# Fitting a minibinder to a helical surface of the RE1 Pol polyprotein

A surface that mixes greasy and polar side chains poses a chemical problem: a binder must cover the hydrocarbon without stranding polar groups away from water. The target here, a sequence from the retrovirus-related Pol polyprotein of *Vitis* transposon RE1, has such a site, with leucine, isoleucine and methionine lying among histidine, threonine and glutamine. The binder is a helical protein of 65 residues. All structures and binding effects described here come from modelling, and none is an experimental finding.

Target: MMQLRLDFQTTKKGSLSMMDYILKLKTLVDNLAAIGEPVTNRDHILQLLGGLGADYNSMVASLTTREDEVSLHSVHTILLTHEQCLSLQNSAAEDHIIFANLTGTSYHLNNKR

Starting binder: SNYRRTVSVSFQDLKILFSKLNGGNGAGEEALLAIVDKIADSYEQVEGAEAAEEFKSLAREALAQ

Predicted starting complex, target first:
Amino acid sequence: MMQLRLDFQTTKKGSLSMMDYILKLKTLVDNLAAIGEPVTNRDHILQLLGGLGADYNSMVASLTTREDEVSLHSVHTILLTHEQCLSLQNSAAEDHIIFANLTGTSYHLNNKR
Amino acid sequence: SNYRRTVSVSFQDLKILFSKLNGGNGAGEEALLAIVDKIADSYEQVEGAEAAEEFKSLAREALAQ
Repeated sequence: MMQLRLDFQTTKKGSLSMMDYILKLKTLVDNLAAIGEPVTNRDHILQLLGGLGADYNSMVASLTTREDEVSLHSVHTILLTHEQCLSLQNSAAEDHIIFANLTGTSYHLNNKR
Repeated sequence: SNYRRTVSVSFQDLKILFSKLNGGNGAGEEALLAIVDKIADSYEQVEGAEAAEEFKSLAREALAQ
């Protein structure tokens, strides 16, 4: 059992910022590639989404039901932008509107066109 | 193409949220641009300077709509 592969598979966002979480996983993927065990973009994206907390459940469900490929760049954009939406909701009022609208809009637009 | 669309959708949704929280249309353009810059700083750490510049250009286009 390879320690790097296990670390990759068990990494969670937890209390990390979205940026630090993304960078931590990127470092693990880069280290795995360096020892000849590259991670596919699909597995990379799946671990990124799978390690997110409950605040992201609706967004994750929308992305994981998609049939088309979503690039790693697009996933990073979605995650970093969604973090700002959560920050605005927490500082202003509640998250009553943002999760429903953003998740629905992102899901439909990512599937359409 | 899909990336451009993803950025556009994400920032249109952010624009709608920001407008709702501030109670006015277009009233927060400087604040929205500051948010773009904040995200771009994180994006630069993740994707590098060239990608961050592309992201910033696309986000500003989306907010201008």

Each round mutates the working design, the best binder so far, and is compared with it. Mutations always refer to the binder.

## Round 1: N2P, D13N, L17T

These mutations leave predicted affinity about the same. In the binder's first helix, T17 keeps leucine's contact with target C85 but exchanges L88 for Q89, a plausible partner for a small polar side chain. P2 only grazes the target, and N13 makes no persistent contact. The starting binder remains the working design.

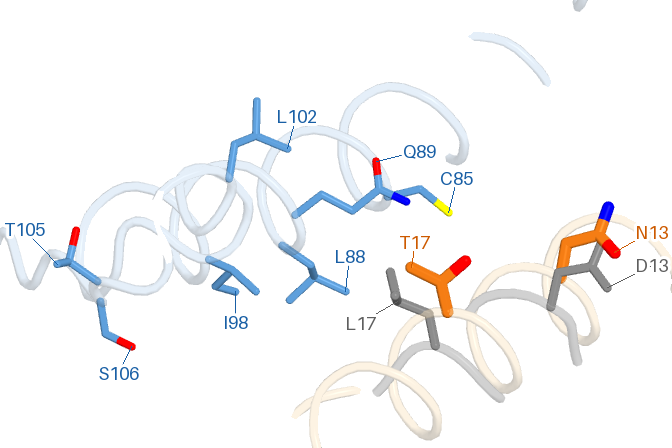
L17T and D13N near target C85, L88, Q89 and L102, with old side chains gray, new ones orange and target residues blue. Each close-up shows one of several predicted models, with close polar atoms joined by dashes; a bond that most other predictions lack is treated as absent in the text.

## Round 2: D13N, L17T, F18Y

Computed binding again holds roughly level. T17 repeats its switch from target L88 to Q89, while Y18 rests against L88 as phenylalanine does, suggesting that there is room for the added hydroxyl. None of these mutations is kept.

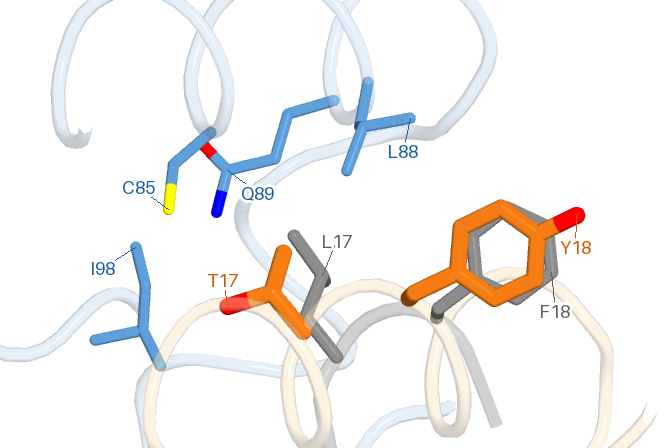
L17T and F18Y beside target C85, L88, Q89 and I98.

## Round 3: V7E, F11Y

The pair brings a large predicted loss, and the binder can no longer be placed reliably. Originally, V7 and F11 only brush target T77 and T81, which does little to explain the result. Adding a charge and a hydroxyl where helix 1 may be partly buried could be costly.

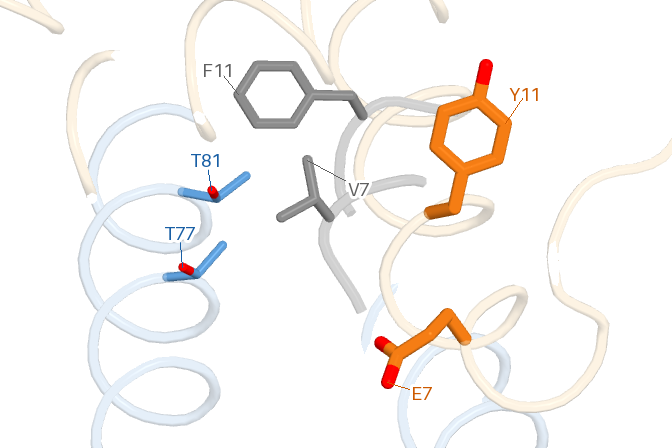
V7E and F11Y overlaid on the earlier pose, near target T77 and T81.

## Round 4: F11A, L14F, E47N

Predicted affinity is far lower, with no dependable model of the complex. In the working design, E47 of helix 2 hydrogen-bonds to target H73 and H76, which the shorter, neutral asparagine may not reach. F11 and L14 contact the target only lightly, but resizing both could disturb the binder's own packing.

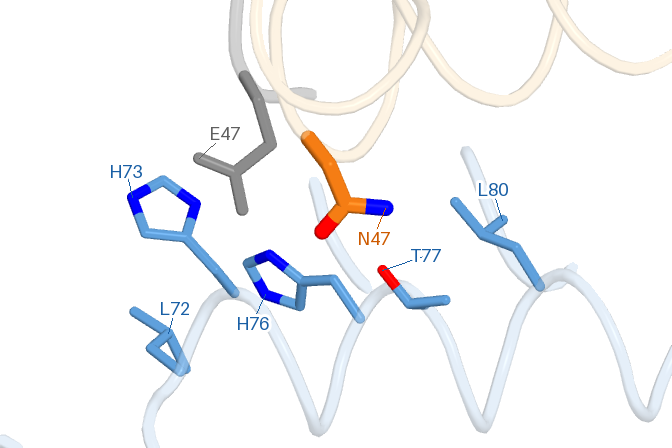
E47N overlaid on the earlier pose, near target H73 and H76.

## Round 5: T6S, I39F, Y43F

Computed binding goes down sharply, and the binding mode becomes uncertain. T6S removes a methyl from a residue lying against target S74 and I78. I39F introduces a ring against target T81 and Q84, possibly crowding them, and Y43F removes the hydroxyl from a residue that hydrogen-bonds to T77 and the H73 backbone. Their effects cannot be separated here.

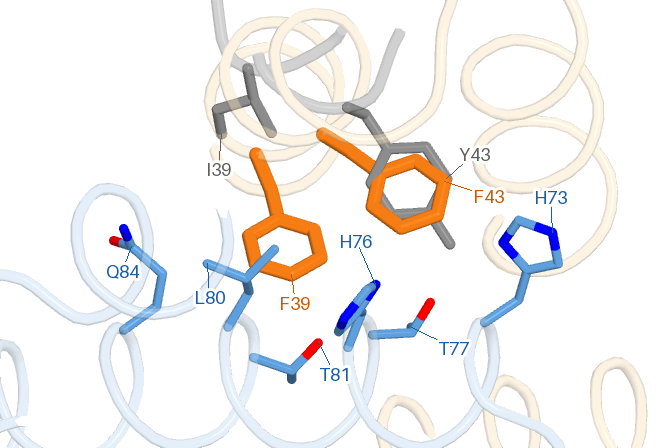
I39F and Y43F with target H73, H76, T77, L80, T81 and Q84.

## Round 6: L21V, V46I

This pair gives a predicted gain. In helix 2, I46 retains valine's contacts with target I22, L23 and H76 and also reaches M19, so its extra carbon plausibly fills out a largely hydrophobic patch. The shorter V21 loosens its hold on target L88 and A92, and E47 loses its hydrogen bond to target H73. I46 is the likelier contributor, though it is not tested alone. Both mutations enter the working design.

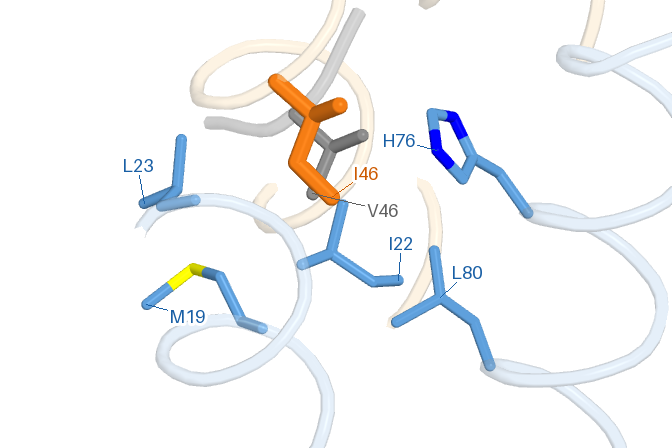
V46I among target M19, I22, L23, H76 and L80.

## Round 7: F18Y, Y43D

A large predicted loss follows, leaving no trustworthy pose. F18Y, beside target L88, was tolerated in round 2, so suspicion falls on Y43D. It replaces a ring lying against target H76 with a short carboxylate, which may be expensive to shield from water.

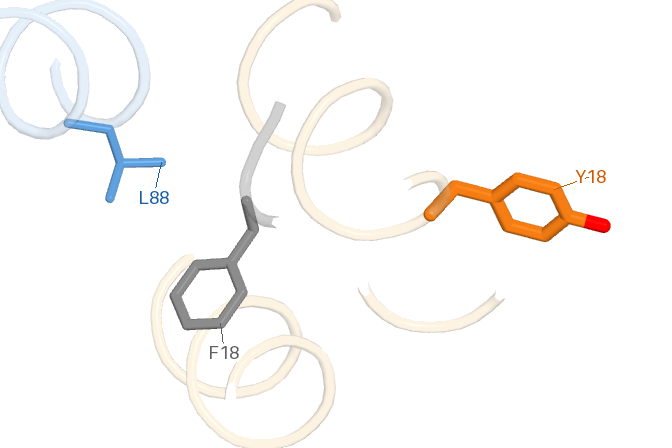
F18Y overlaid on the earlier pose, beside target L88.

## Round 8: D13L, K20R, N22F

Predicted affinity is lower with these helix 1 mutations. L13 gives up aspartate's faint contact with target L102, and positions 20 and 22 have no lasting target contact before or after. Elsewhere, I46 loses target M19 while E47 regains its bond to H73. The contacts offer no clear cause.

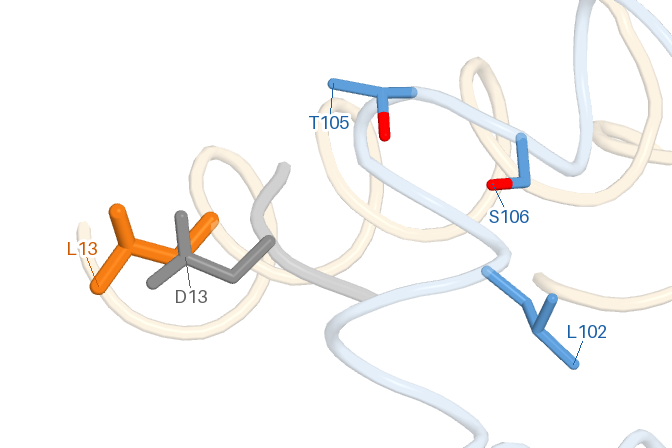
D13L near target L102, T105 and S106.

## Round 9: D13L, G24P, Y43F

There is no appreciable change in computed binding. F43 lacks tyrosine's hydrogen bond to the target H73 backbone, but its ring lies against H73, H76, T77 and L80. Neither L13 nor loop residue P24 engages the target. The hydroxyl at position 43 thus appears dispensable, making I39F or T6S the likelier problem in round 5. The working design stands.

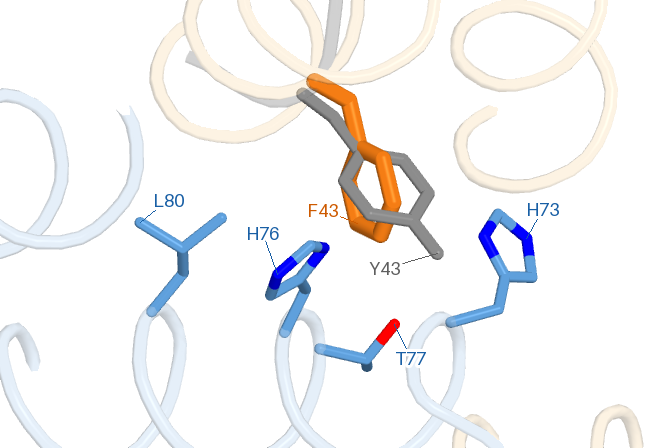
Y43F against target H73, H76, T77 and L80.

## Round 10: N2Q, S42Y

Computed binding goes down. Q2 keeps asparagine's hydrogen bond to the backbone of target E69 and adds one to S71. Y42 retains serine's contact with target M19 but loses L80, while its helix 2 neighbors I39 and Q45 lose target Q84 and M19, respectively. The bulky ring may prevent this helix from seating closely.

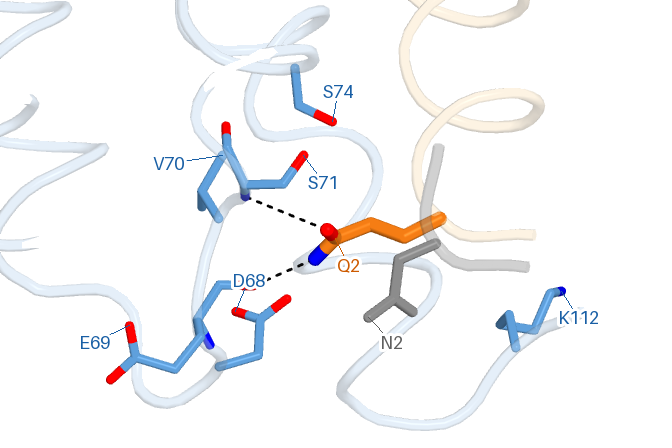
N2Q near target E69, S71 and S74.

## Round 11: V21A, I46N, E47R

The result is a large predicted loss, without a credible bound arrangement. N46 would bring a polar amide to target M19, I22 and L23, where isoleucine supplies hydrocarbon. R47 reverses the charge beside target H73 and H76, and A21 trims an already marginal contact. Either helix 2 mutation could plausibly account for the loss.

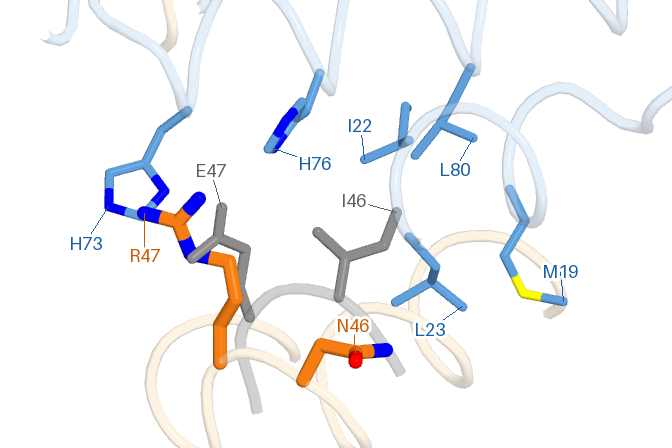
I46N and E47R overlaid on the earlier pose, with target M19, I22, L23, H73 and H76.

## Round 12: T6H, I46H

With these histidines, predicted affinity falls steeply and the binder's placement is unresolved. They replace branched side chains that fit against target S74 and I78 (T6) and the patch around I22 (I46). A polar ring may suit neither space, and the result agrees with a preference for hydrocarbon at position 46.

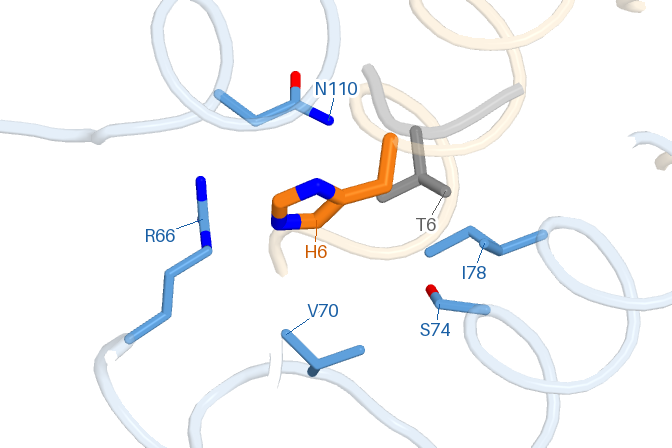
T6H overlaid on the earlier pose, near target S74 and I78.

## Round 13: L17R, F18M, E47Q

The combination produces a predicted loss. R17 keeps target C85 but loses leucine's hydrophobic contacts with L88 and I98, while M18 preserves the contact with L88. Q47 stays against target H73 without glutamate's hydrogen bond to H76. Weakening at either end of the interface could be responsible.

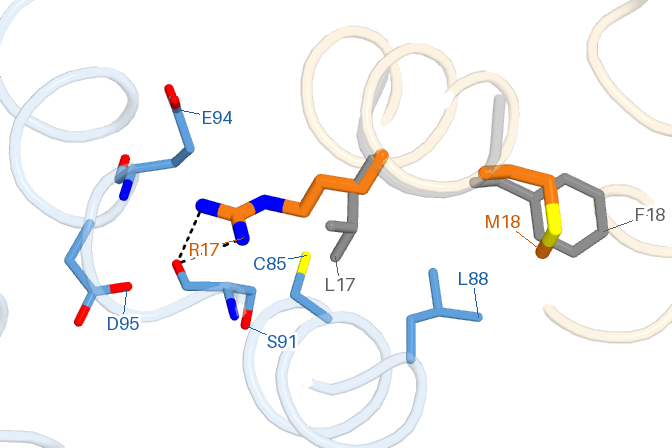
L17R and F18M near target C85 and L88, with the earlier binder overlaid on the new pose.

## Round 14: V7Y, D13F, F55Q

Computed binding drops a long way, and no pose is well supported. Large rings replace V7 and D13, which only skim target T77 and L102. F55Q removes the helix 3 ring that contacts target T77 and may also support the binder's core. Both crowding and lost hydrophobic packing are possible causes.

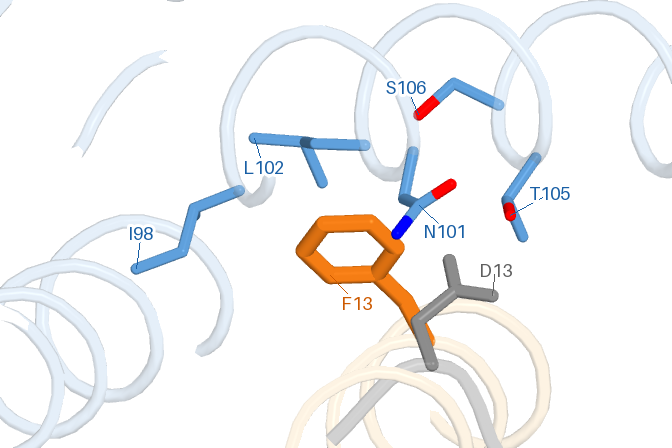
D13F near target I98, N101, L102 and T105.

## Round 15: F11M, F18Y, K20R

These mutations deliver a large predicted gain, although their own contacts hardly change. M11 still grazes target T81, Y18 lies against L88, and R20 has no stable target partner. Elsewhere, V21 gains contact with target A92, I35 with L88, and Y43 a hydrogen bond to H73. Flexible methionine may let the helices settle better, but no variant isolates it. All three mutations are carried forward.

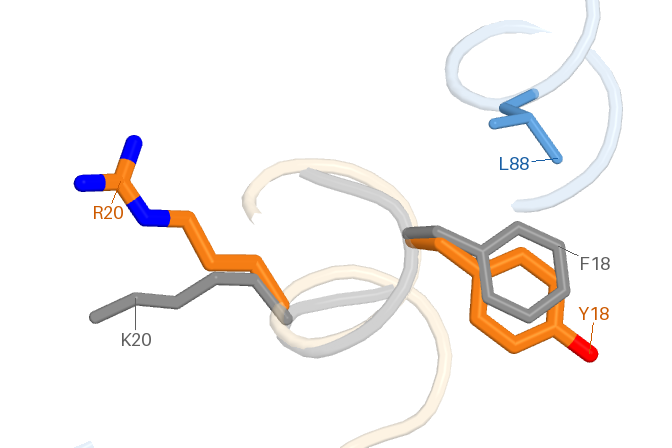
F18Y and K20R with target L88, the earlier binder overlaid on the new pose.

## Round 16: N25S, K38H

Predicted affinity is essentially unchanged. Loop position 25 remains out of steady reach of the target, and H38 in helix 2 skims target Q84 just as lysine does. Both positions appear peripheral, and neither mutation is adopted.

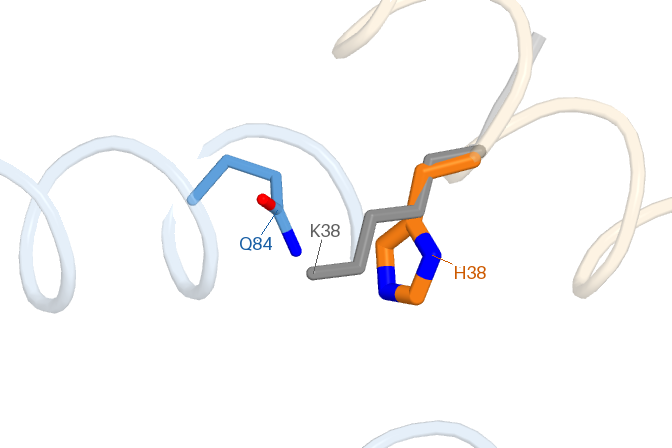
K38H beside target Q84.

## Round 17: Y3F, S10V, Y43V

Computed binding goes up. F3 keeps tyrosine's contacts with target H73, S74 and T77 without its hydrogen bond to T77. V10 adds target I78 to serine's contact with T81, a sensible match of hydrophobic groups. V43 gives up tyrosine's hydrogen bonds and only brushes target L80.

Those hydrogen bonds are evidently not essential in the model, and the loss in round 7 more likely reflects aspartate's charge than the missing ring. The credit cannot be divided among the mutations, and all join the working design.

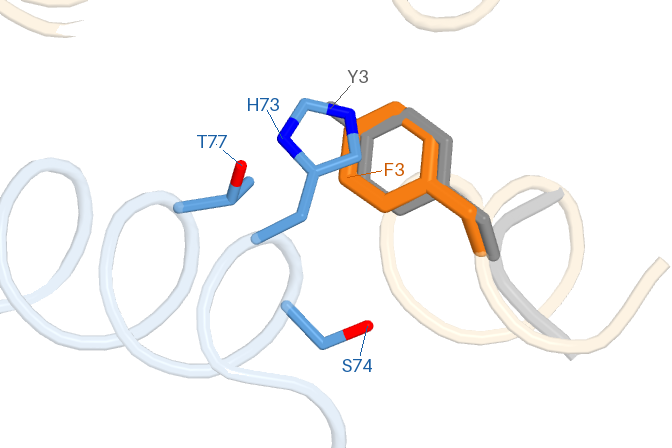
Y3F against target H73, S74 and T77, with the earlier binder overlaid on the new pose.

## Round 18: R5K, D13K, F55P

Predicted affinity is much lower, and the complex cannot be modelled with confidence. D13 now hydrogen-bonds to target N101, an interaction that lysine may not preserve. P55 removes the ring beside target T77 and could disrupt helix 3, since proline lacks a backbone NH. R5 has no regular target contact to lose.

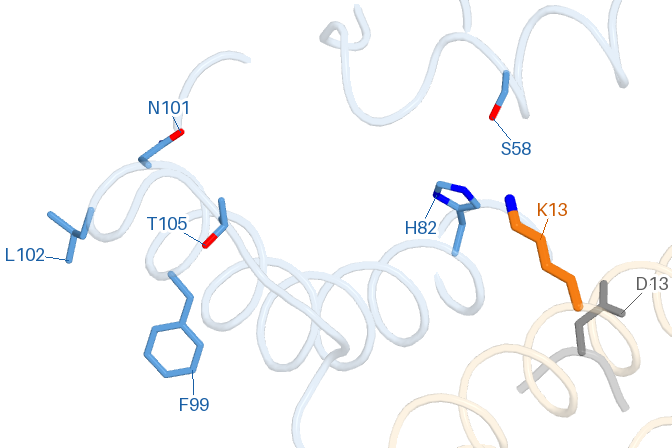
D13K near target F99, N101, L102 and T105.

## Round 19: I39V, Q45N, E47Q

This set gives a predicted loss, and the binder shifts on the target. The smaller V39 contacts target L80 instead of T81 and Q84. N45 retains target M19, and Q47 here keeps the hydrogen bonds to H73 and H76. The shortened side chain at position 39 is a plausible cause, although E47Q also accompanied the loss in round 13.

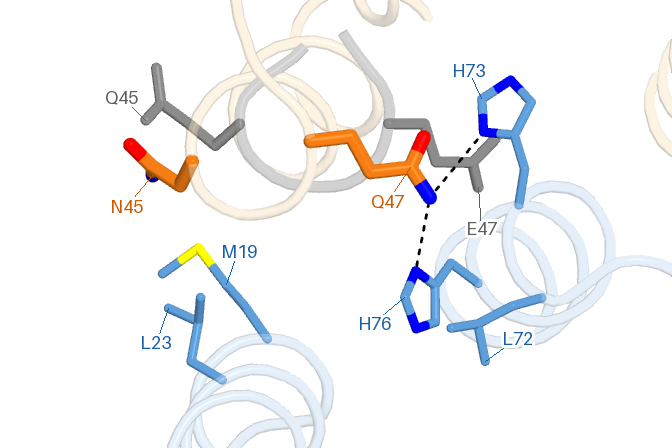
Q45N and E47Q near target M19, H73 and H76.

## The final design

The best design comes from round 17, and its predicted affinity is far higher than that of the starting binder. It carries Y3F, S10V, F11M, F18Y, K20R, L21V, Y43V and V46I, and its interface is modelled with confidence.

Final binder: SNFRRTVSVVMQDLKILYSRVNGGNGAGEEALLAIVDKIADSVEQIEGAEAAEEFKSLAREALAQ

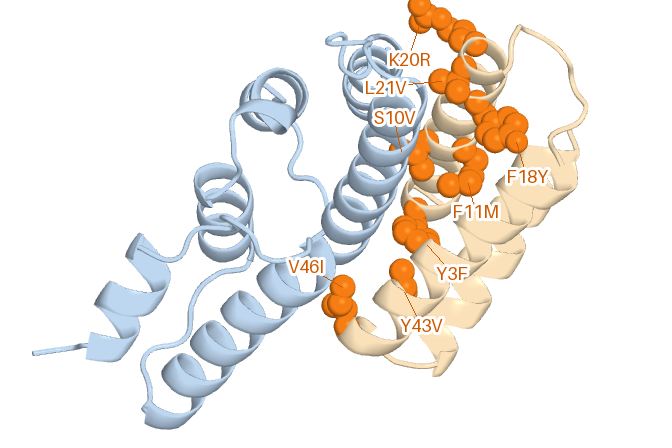
The final complex, with the target pale blue, the binder pale orange and side chains that differ from the start as orange spheres.

## What this target wants from a binder

The predictions favor a mostly hydrophobic face with a few well-placed polar groups. On helix 1, that means an aromatic F3 against target H73, S74 and T77, and compact, branched T6 and V10 against I78. Binder L17, Y18 and V21 cover the target stretch from C85 to A92, while D13 hydrogen-bonds to target N101. Methionine at position 11 belongs to the most favorable set of mutations, despite little direct contact.

On helix 2, the models favor aliphatic I35 and I39 along target T81, Q84 and L88, a small S42 near M19 and L80, and I46 in the patch formed by M19, I22, L23, H76 and L80. E47 supplies hydrogen bonds to target H73 and H76, and position 43 accepts tyrosine, phenylalanine or valine. On helix 3, F55 provides a ring beside target T77.

The predictions argue against polar residues at binder position 46, charge at 7, 17 or 43, bulky rings at 6, 39 or 42, and replacing E47 or F55. Because every variant combines mutations, these preferences remain inferences about individual positions.